The target was a PapB/FocB family fimbrial expression transcriptional regulator from Edwardsiella: MNENRLSDRKHIDRFLYPGKVPIEHFEMLVELSGIRSKRVIMALERYLVGGEKRKTLCETNAVSLSYFSVKLKQLHNCSVLVMKLCPYYDFSLAKNKNDK

The starting design was an antibody Fv, with its heavy chain (HC) and light chain (LC) each numbered sequentially: VH: QVQLVQSGAEVKKPGSSVKVSCKASGGIFINFIFSWVRQAPGQGLEWMGRIIPVLGTANYAQKFQGRVTITADESTSTAYMELSSLRSEDTAVYYCASKPPIKPPGSRADDIWGQGTMVTVSS VL: DIQMTQSPSSLSASVGDRVTITCRASQGVRRGLAWYQQKPGKAPKLLIYDASKLQTGVPSRFSGSGSGTDFTFTISSLQPEDIATYYCQQTLYAQRTFGGGTKVEIK

In silico complex, binder last:
Amino acid sequence: MNENRLSDRKHIDRFLYPGKVPIEHFEMLVELSGIRSKRVIMALERYLVGGEKRKTLCETNAVSLSYFSVKLKQLHNCSVLVMKLCPYYDFSLAKNKNDK
Amino acid sequence: QVQLVQSGAEVKKPGSSVKVSCKASGGIFINFIFSWVRQAPGQGLEWMGRIIPVLGTANYAQKFQGRVTITADESTSTAYMELSSLRSEDTAVYYCASKPPIKPPGSRADDIWGQGTMVTVSS
Amino acid sequence: DIQMTQSPSSLSASVGDRVTITCRASQGVRRGLAWYQQKPGKAPKLLIYDASKLQTGVPSRFSGSGSGTDFTFTISSLQPEDIATYYCQQTLYAQRTFGGGTKVEIK
Repeated sequence: MNENRLSDRKHIDRFLYPGKVPIEHFEMLVELSGIRSKRVIMALERYLVGGEKRKTLCETNAVSLSYFSVKLKQLHNCSVLVMKLCPYYDFSLAKNKNDK
Repeated sequence: QVQLVQSGAEVKKPGSSVKVSCKASGGIFINFIFSWVRQAPGQGLEWMGRIIPVLGTANYAQKFQGRVTITADESTSTAYMELSSLRSEDTAVYYCASKPPIKPPGSRADDIWGQGTMVTVSS
Repeated sequence: DIQMTQSPSSLSASVGDRVTITCRASQGVRRGLAWYQQKPGKAPKLLIYDASKLQTGVPSRFSGSGSGTDFTFTISSLQPEDIATYYCQQTLYAQRTFGGGTKVEIK
């Protein structure tokens, strides 16, 4: 794999941009983070997956901006940690074993 | 290629339950996401829910919340949908469908479908 | 749940005609929309995902466009084998929803 492409992917993957996170990616991060509050999970989904603005979320959800920000940072930190763990895995073996 | 083969047609009485199986082959089961969709005779498609096997959790359509259970068994490469408290309006063809995990960016819909399982609910 | 309103519910057209089907979401779904074809007695077949991306093996006469709440599916030149019912589906959020379907017939 080209090192320049991997470096570019690490930067993009470290930042969870509103409206740019696919739903399954979001759901896996929620599982890793241990976040369980259904209200904040719904708010985070609308933000990261749907791209709704934070102020709109306050008008339509029962989650405070401060609580939302704490949980958003928690998801972001999980995403960063996943990227930092990647060098410990040998993806070349997965490439050779894809068909099993 | 992933192929999905569903269990055979069933006839059930009102108030009972049905459990439809969907056996996957030709891929790594835990990497796929499985959905259940039904279609009553002469009617449109109705999404029931889905499961992400690696998480073991399912999401259900609000209409079916409390009556449907979707599970996955990696050891047999089989997804299941169980619908309880059956009524005559539950008579339908039940489909399973799957998609691989989506690489960023973007989202993909279900591109592999089972053959369907006819479930008839009658006295 | 996000409601998907599909129109028309049915249409008839001649071979070679341009066919247009619309799908409207009750709230914004960005580009999270798929189109399926279902022939009588068969399972649905995915044609379009992410609003406009053509699934592998699908003829180029099929296309999709739109973003947000308003989406369009087009068959540029209707063929006899395109007789089917077409469904849109919202695919952005975990709670997926189908449109009501559009039955396409040949005059």

All structures were computed, and each change in binding reflects a model's assessment of the predicted interface rather than an experiment.

The HC lay against an acidic target helix. HC Lys99 and LC Arg96 formed salt bridges with target Glu24, and HC Arg50 with Glu27, while HC Ile33, Ile52 and Leu55 packed along Glu24, Glu27, Met28 and Glu31. LC Leu92, Tyr93 and Ala94 covered target Ile23, Glu45, Arg46, Val49 and Gly50, and LC Arg30 reached the loop at target Gly19.

## Step 1: HC 28, LC 92

HC I28Q + LC L92K greatly weakened predicted binding relative to the template, initially the starting design. No reliable pose emerged. HC Ile28 had made no stable contact, but LC Leu92 had rested against target Val49, a hydrophobic neighbour that may suit lysine poorly.

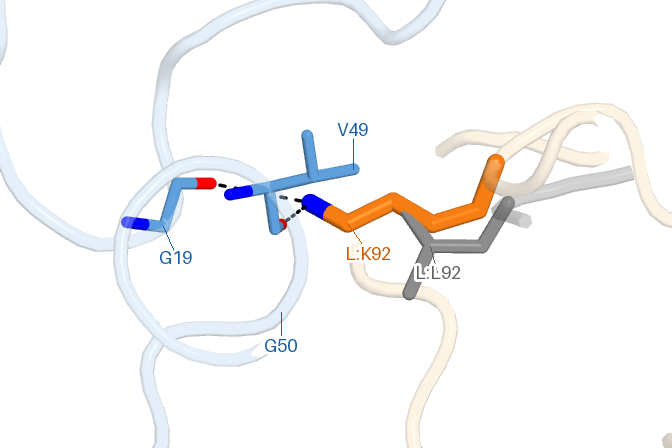
LC L92K near target Gly19, Val49 and Gly50, with the old side chain gray, the new one orange and target residues blue. The close-ups each come from a single predicted structure, whose polar contacts are dashed; the text goes by what most predictions agree on, which may be fewer bonds.

## Step 2: HC 52, LC 94

Set against the template, HC I52E + LC A94L was far inferior in predicted binding and could not be placed confidently. HC Ile52 had packed against target Glu27, which could repel a glutamate. LC Ala94 had touched target Ile23 and hydrogen-bonded to Glu45 through its backbone, perhaps leaving little room for leucine.

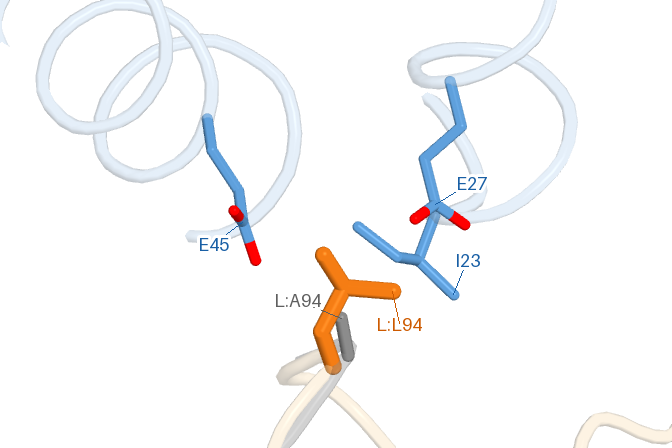
LC A94L, overlaid on the earlier pose, with target Ile23, Glu27 and Glu45.

## Step 3: HC 101, LC 30

With HC P101V + LC R30N in place, the binder was predicted to outbind the template, and replaced it. HC Val101 grazed target Glu24 and Met28, where proline had made no lasting contact. LC Arg30 had hydrogen-bonded to the target's Gly19 backbone but sat near its Lys20. Neutral Asn30 bonded to the Gly50 backbone instead, possibly relieving charge repulsion.

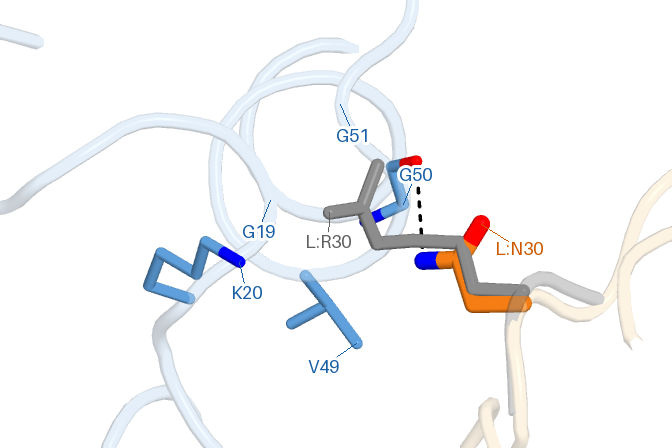
LC R30N beside target Gly19, Lys20 and Gly50.

## Step 4: HC 52, HC 101

HC I52L + V101P improved predicted binding and became the template. Restoring HC Pro101 gave up valine's faint contacts. HC Leu52 packed against target Glu27 as isoleucine had, and HC Leu55 joined it, so leucine's shape may have fitted this helix better. The gain came despite losing the HC Arg50 bridge to target Glu24 and the LC Gln27 and Tyr93 contacts with target Arg46.

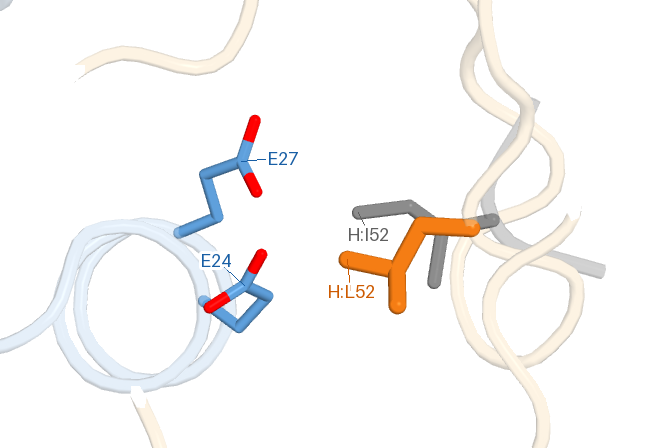
HC I52L with target Glu24 and Glu27.

## Step 5: HC 105, LC 93

The HC P105E + LC Y93S variant was inferior to the template in modelled binding. LC Tyr93 had lain against target Glu45 and Val49, whereas serine only brushed Ile23 and Glu45, probably too small to replace the ring. HC Glu105 also lost proline's light touch on target Pro22.

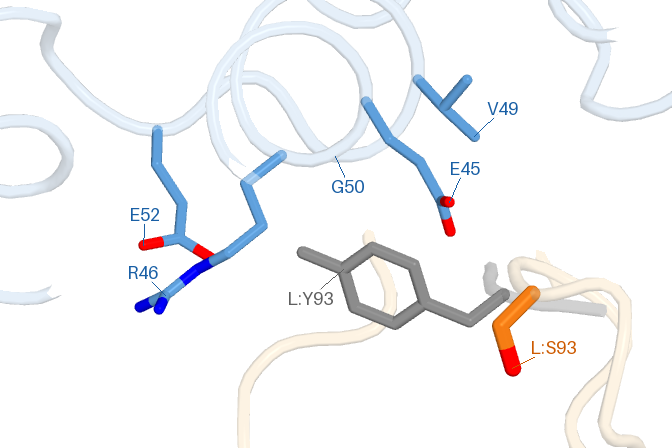
LC Y93S with target Glu45, Arg46 and Val49.

## Step 6: HC 55, HC 105

With HC L55Y + P105I, the binder was expected to underperform the template. HC Leu55 had spanned target Glu27, Met28 and Glu31, but tyrosine kept only Met28, and HC Leu52 lost Glu27 too. The larger ring may have disturbed their joint packing. HC Ile105 made no stable contact.

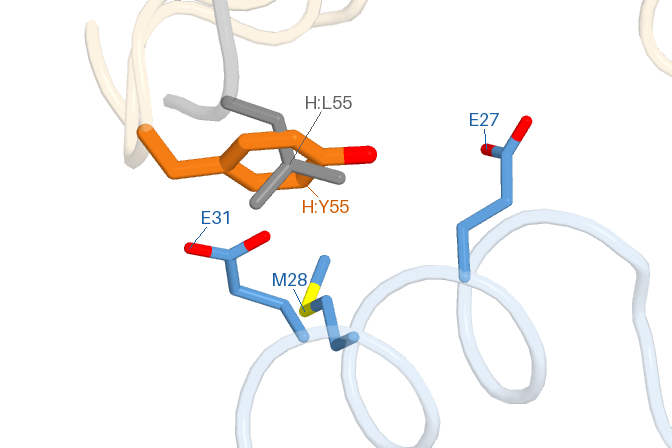
HC L55Y against target Glu27, Met28 and Glu31.

## Step 7: HC 52, HC 105

HC L52M + P105K left predicted binding essentially unchanged, and the template stayed. Flexible HC Met52 kept leucine's contact with target Glu27 and added Glu24, while HC Lys105 lost the touch on target Pro22. HC Ile102 also reached target Glu24, and LC Gln27 bonded to target Arg46, without a net benefit.

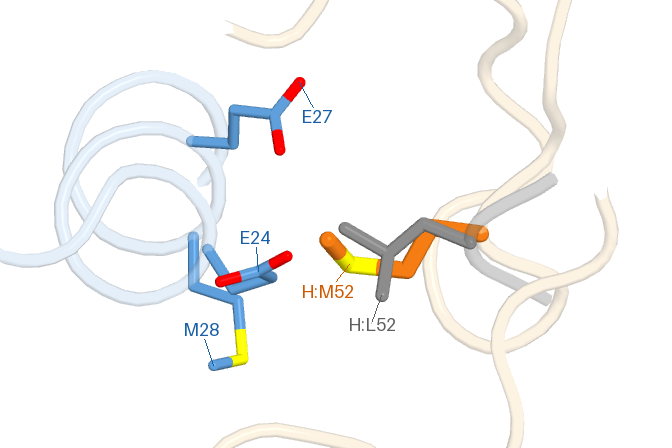
HC L52M with target Glu24, Glu27 and Met28.

## Step 8: HC 50, LC 93

Compared with the template, HC R50S + LC Y93D was far inferior in predicted binding, with no dependable pose. Serine could not reproduce the HC Arg50 salt bridge to target Glu27, and aspartate put a negative charge where LC Tyr93 had met target Glu45. Either could have been costly.

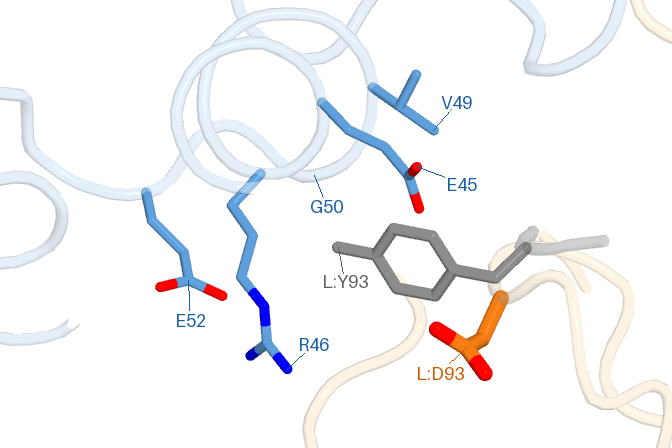
LC Y93D, overlaid on the earlier pose, near target Glu45, Arg46 and Val49.

## Step 9: HC 52, LC 93

With HC L52T + LC Y93Q, the binder was predicted to fall far short of the template. HC Thr52 only skimmed target Glu27, and LC Gln93 only skimmed target Glu45, losing Val49. Smaller polar side chains apparently thinned both patches, which a regained bridge from HC Arg50 to target Glu24 did not offset.

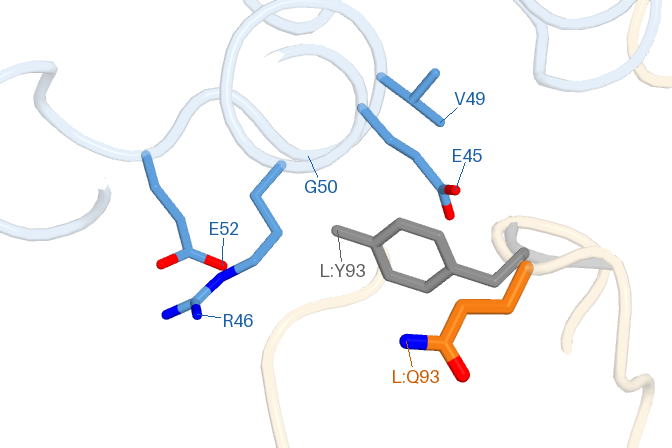
LC Y93Q beside target Glu45, Arg46 and Val49.

## Step 10: HC 52, LC 93

HC L52I + LC Y93S sharply weakened predicted binding, and the pose shifted. HC Ile52 packed against target Glu24 instead of Glu27, and LC Ser93 traded tyrosine's packing for a slight touch on target Ile23. The drop exceeded that of step 5, consistent with leucine suiting HC 52 better, although the accompanying edits differed.

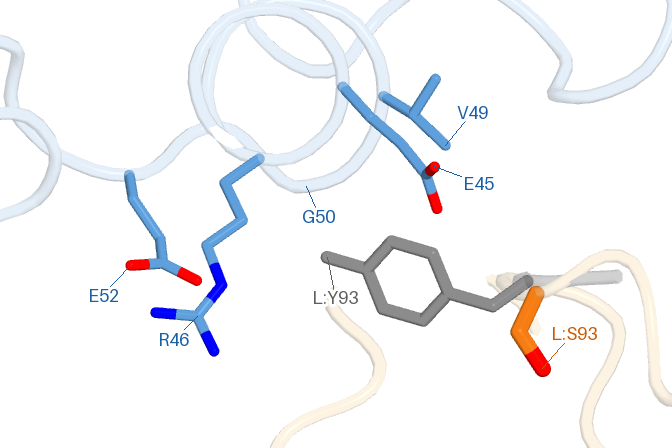
LC Y93S near target Glu45, Val49 and Gly50.

## Step 11: HC 50, LC 93

Against the template, HC R50L + LC Y93R was far inferior in computed binding, and its pose was unresolved. Leucine removed the charge that had paired HC Arg50 with target Glu27. Arginine at LC 93 might have paired with target Glu45, but it sacrificed the aromatic ring and could have been repelled by target Arg46.

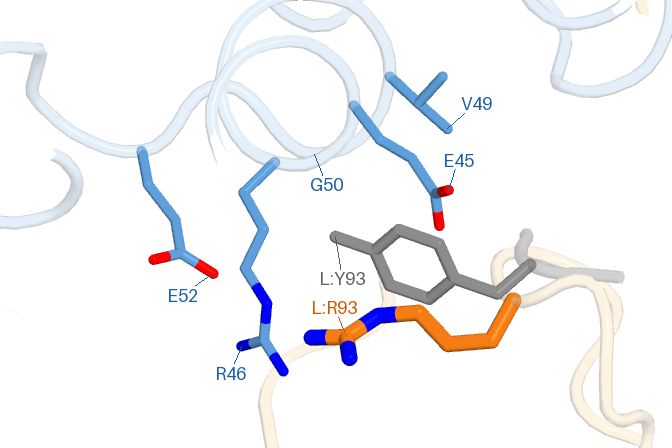
LC Y93R, overlaid on the earlier pose, with target Glu45, Arg46 and Val49.

## Step 12: HC 52, HC 55

With HC L52D + L55F, the binder was expected to underperform the template by a wide margin. HC Asp52 lost contact with target Glu27, plausibly through repulsion, and HC Phe55 kept only Glu31 of leucine's partners. New contacts from HC Thr57 to target Glu31 and HC Arg50 to target Glu24 did not compensate.

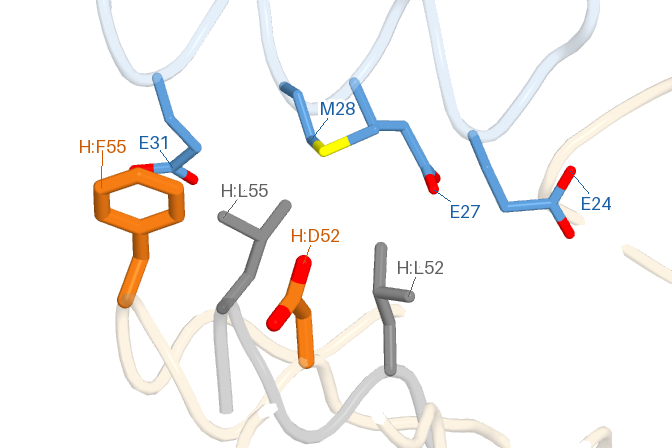
HC L52D + L55F along target Glu24, Glu27, Met28 and Glu31.

## Step 13: HC 99, HC 101

HC K99P + P101V left predicted binding about level with the template, which was kept. The HC Lys99 salt bridge to target Glu24 disappeared, and neither new residue made a stable contact. That bridge therefore seemed dispensable, at least in this pairing.

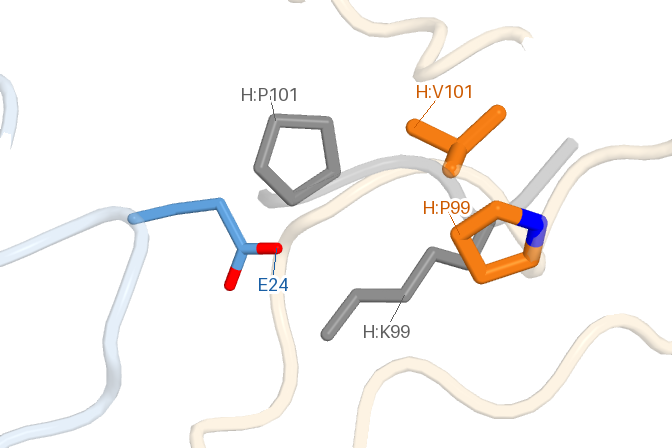
HC K99P + P101V near target Glu24.

## Step 14: HC 106, LC 92

The HC G106N + LC L92F variant was far inferior to the template in predicted binding and yielded no trustworthy pose. HC Gly106 had lightly touched target Pro22, and LC Leu92 had packed against target Val49. Both replacements were bulkier, so crowding or lost glycine flexibility may have been responsible.

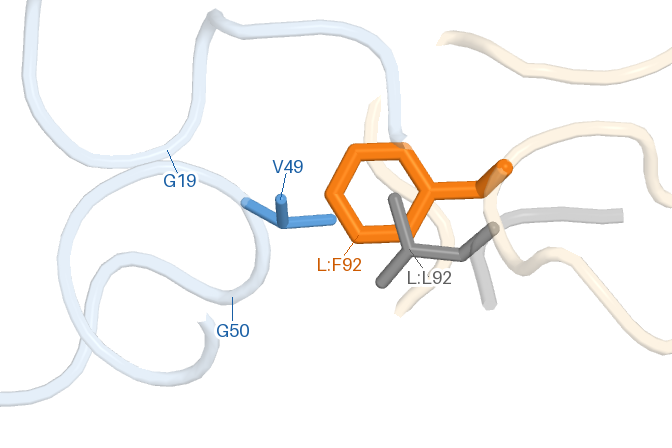
LC L92F with target Gly19, Val49 and Gly50.

## Step 15: HC 99, LC 95

With HC K99N + LC Q95P, the binder was predicted to trail the template badly. The pose moved, HC Asn99 lost lysine's bridge to target Glu24, and HC Leu52 left target Glu27. Neither residue at LC 95 held a target contact. Since step 13 tolerated losing the bridge, proline may have distorted the loop carrying LC Leu92 and Tyr93, though this edit was not isolated.

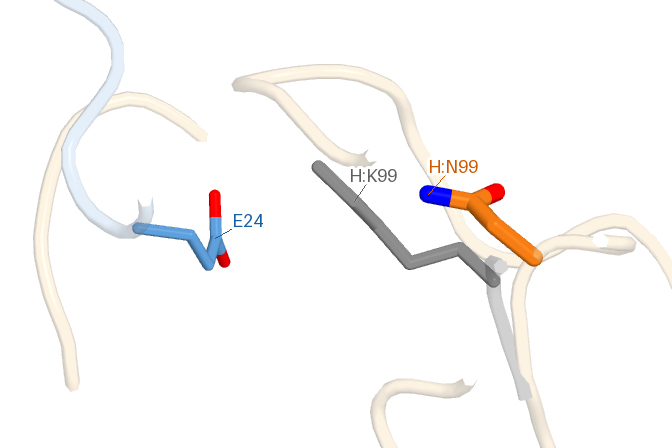
HC K99N beside target Glu24.

## Step 16: HC 33, LC 95

HC I33V + LC Q95I improved predicted binding and became the template. The smaller HC Val33 still packed against target Glu24, and LC Ile95, like glutamine, made no steady contact. These contacts alone did not explain the gain. A subtle reseating may have helped, as HC Val54 now met target Met28 and LC Asn30 bonded to the target's Gly19 backbone.

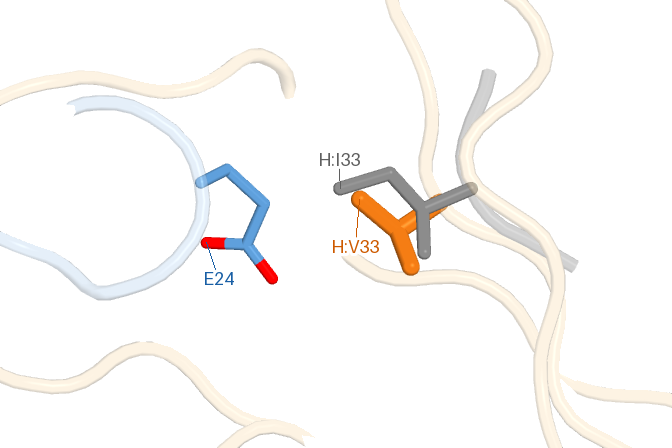
HC I33V against target Glu24.

## Final design

The best design came from step 16 and carried HC I33V + I52L and LC R30N + Q95I. Its predicted binding was far better than the start's, with moderate confidence in the interface.

Final sequences: VH: QVQLVQSGAEVKKPGSSVKVSCKASGGIFINFVFSWVRQAPGQGLEWMGRILPVLGTANYAQKFQGRVTITADESTSTAYMELSSLRSEDTAVYYCASKPPIKPPGSRADDIWGQGTMVTVSS VL: DIQMTQSPSSLSASVGDRVTITCRASQGVNRGLAWYQQKPGKAPKLLIYDASKLQTGVPSRFSGSGSGTDFTFTISSLQPEDIATYYCQQTLYAIRTFGGGTKVEIK

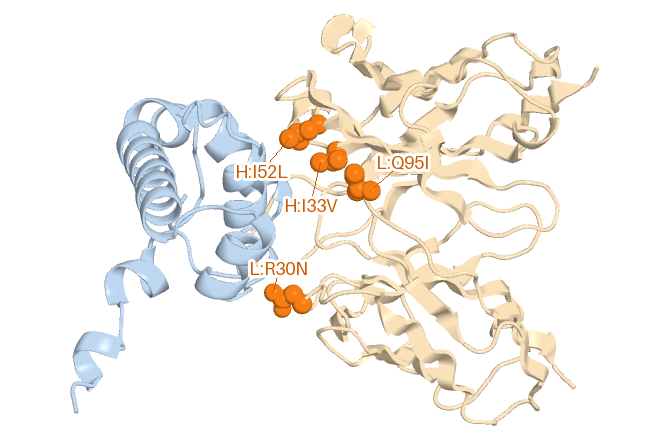
The final complex, with the target pale blue, the binder pale orange and side chains that differ from the start as orange spheres.

## What the target wants

Along the target's Glu24 to Glu31 helix, the predictions favored aliphatic packing plus a positive charge. HC Val33, Leu52, Val54, Leu55 and Ile102 supplied the packing, and HC Arg50 paired with target Glu27. The HC Lys99 bridge to target Glu24 looked less necessary. At HC 52, leucine was favored and methionine appeared tolerable.

Around target Glu45 and Val49, the predictions favored keeping LC Leu92 and the ring of LC Tyr93, with a neutral hydrogen-bonding residue at LC 30 beside the Gly19 loop.

Because edits came in pairs, individual effects remained inferences. Still, the predictions argued against acidic or small polar residues at HC 52, aromatics at HC 55, removing HC Arg50, charge or extra bulk at LC 92, small or charged replacements for LC Tyr93, leucine at LC 94 and proline at LC 95.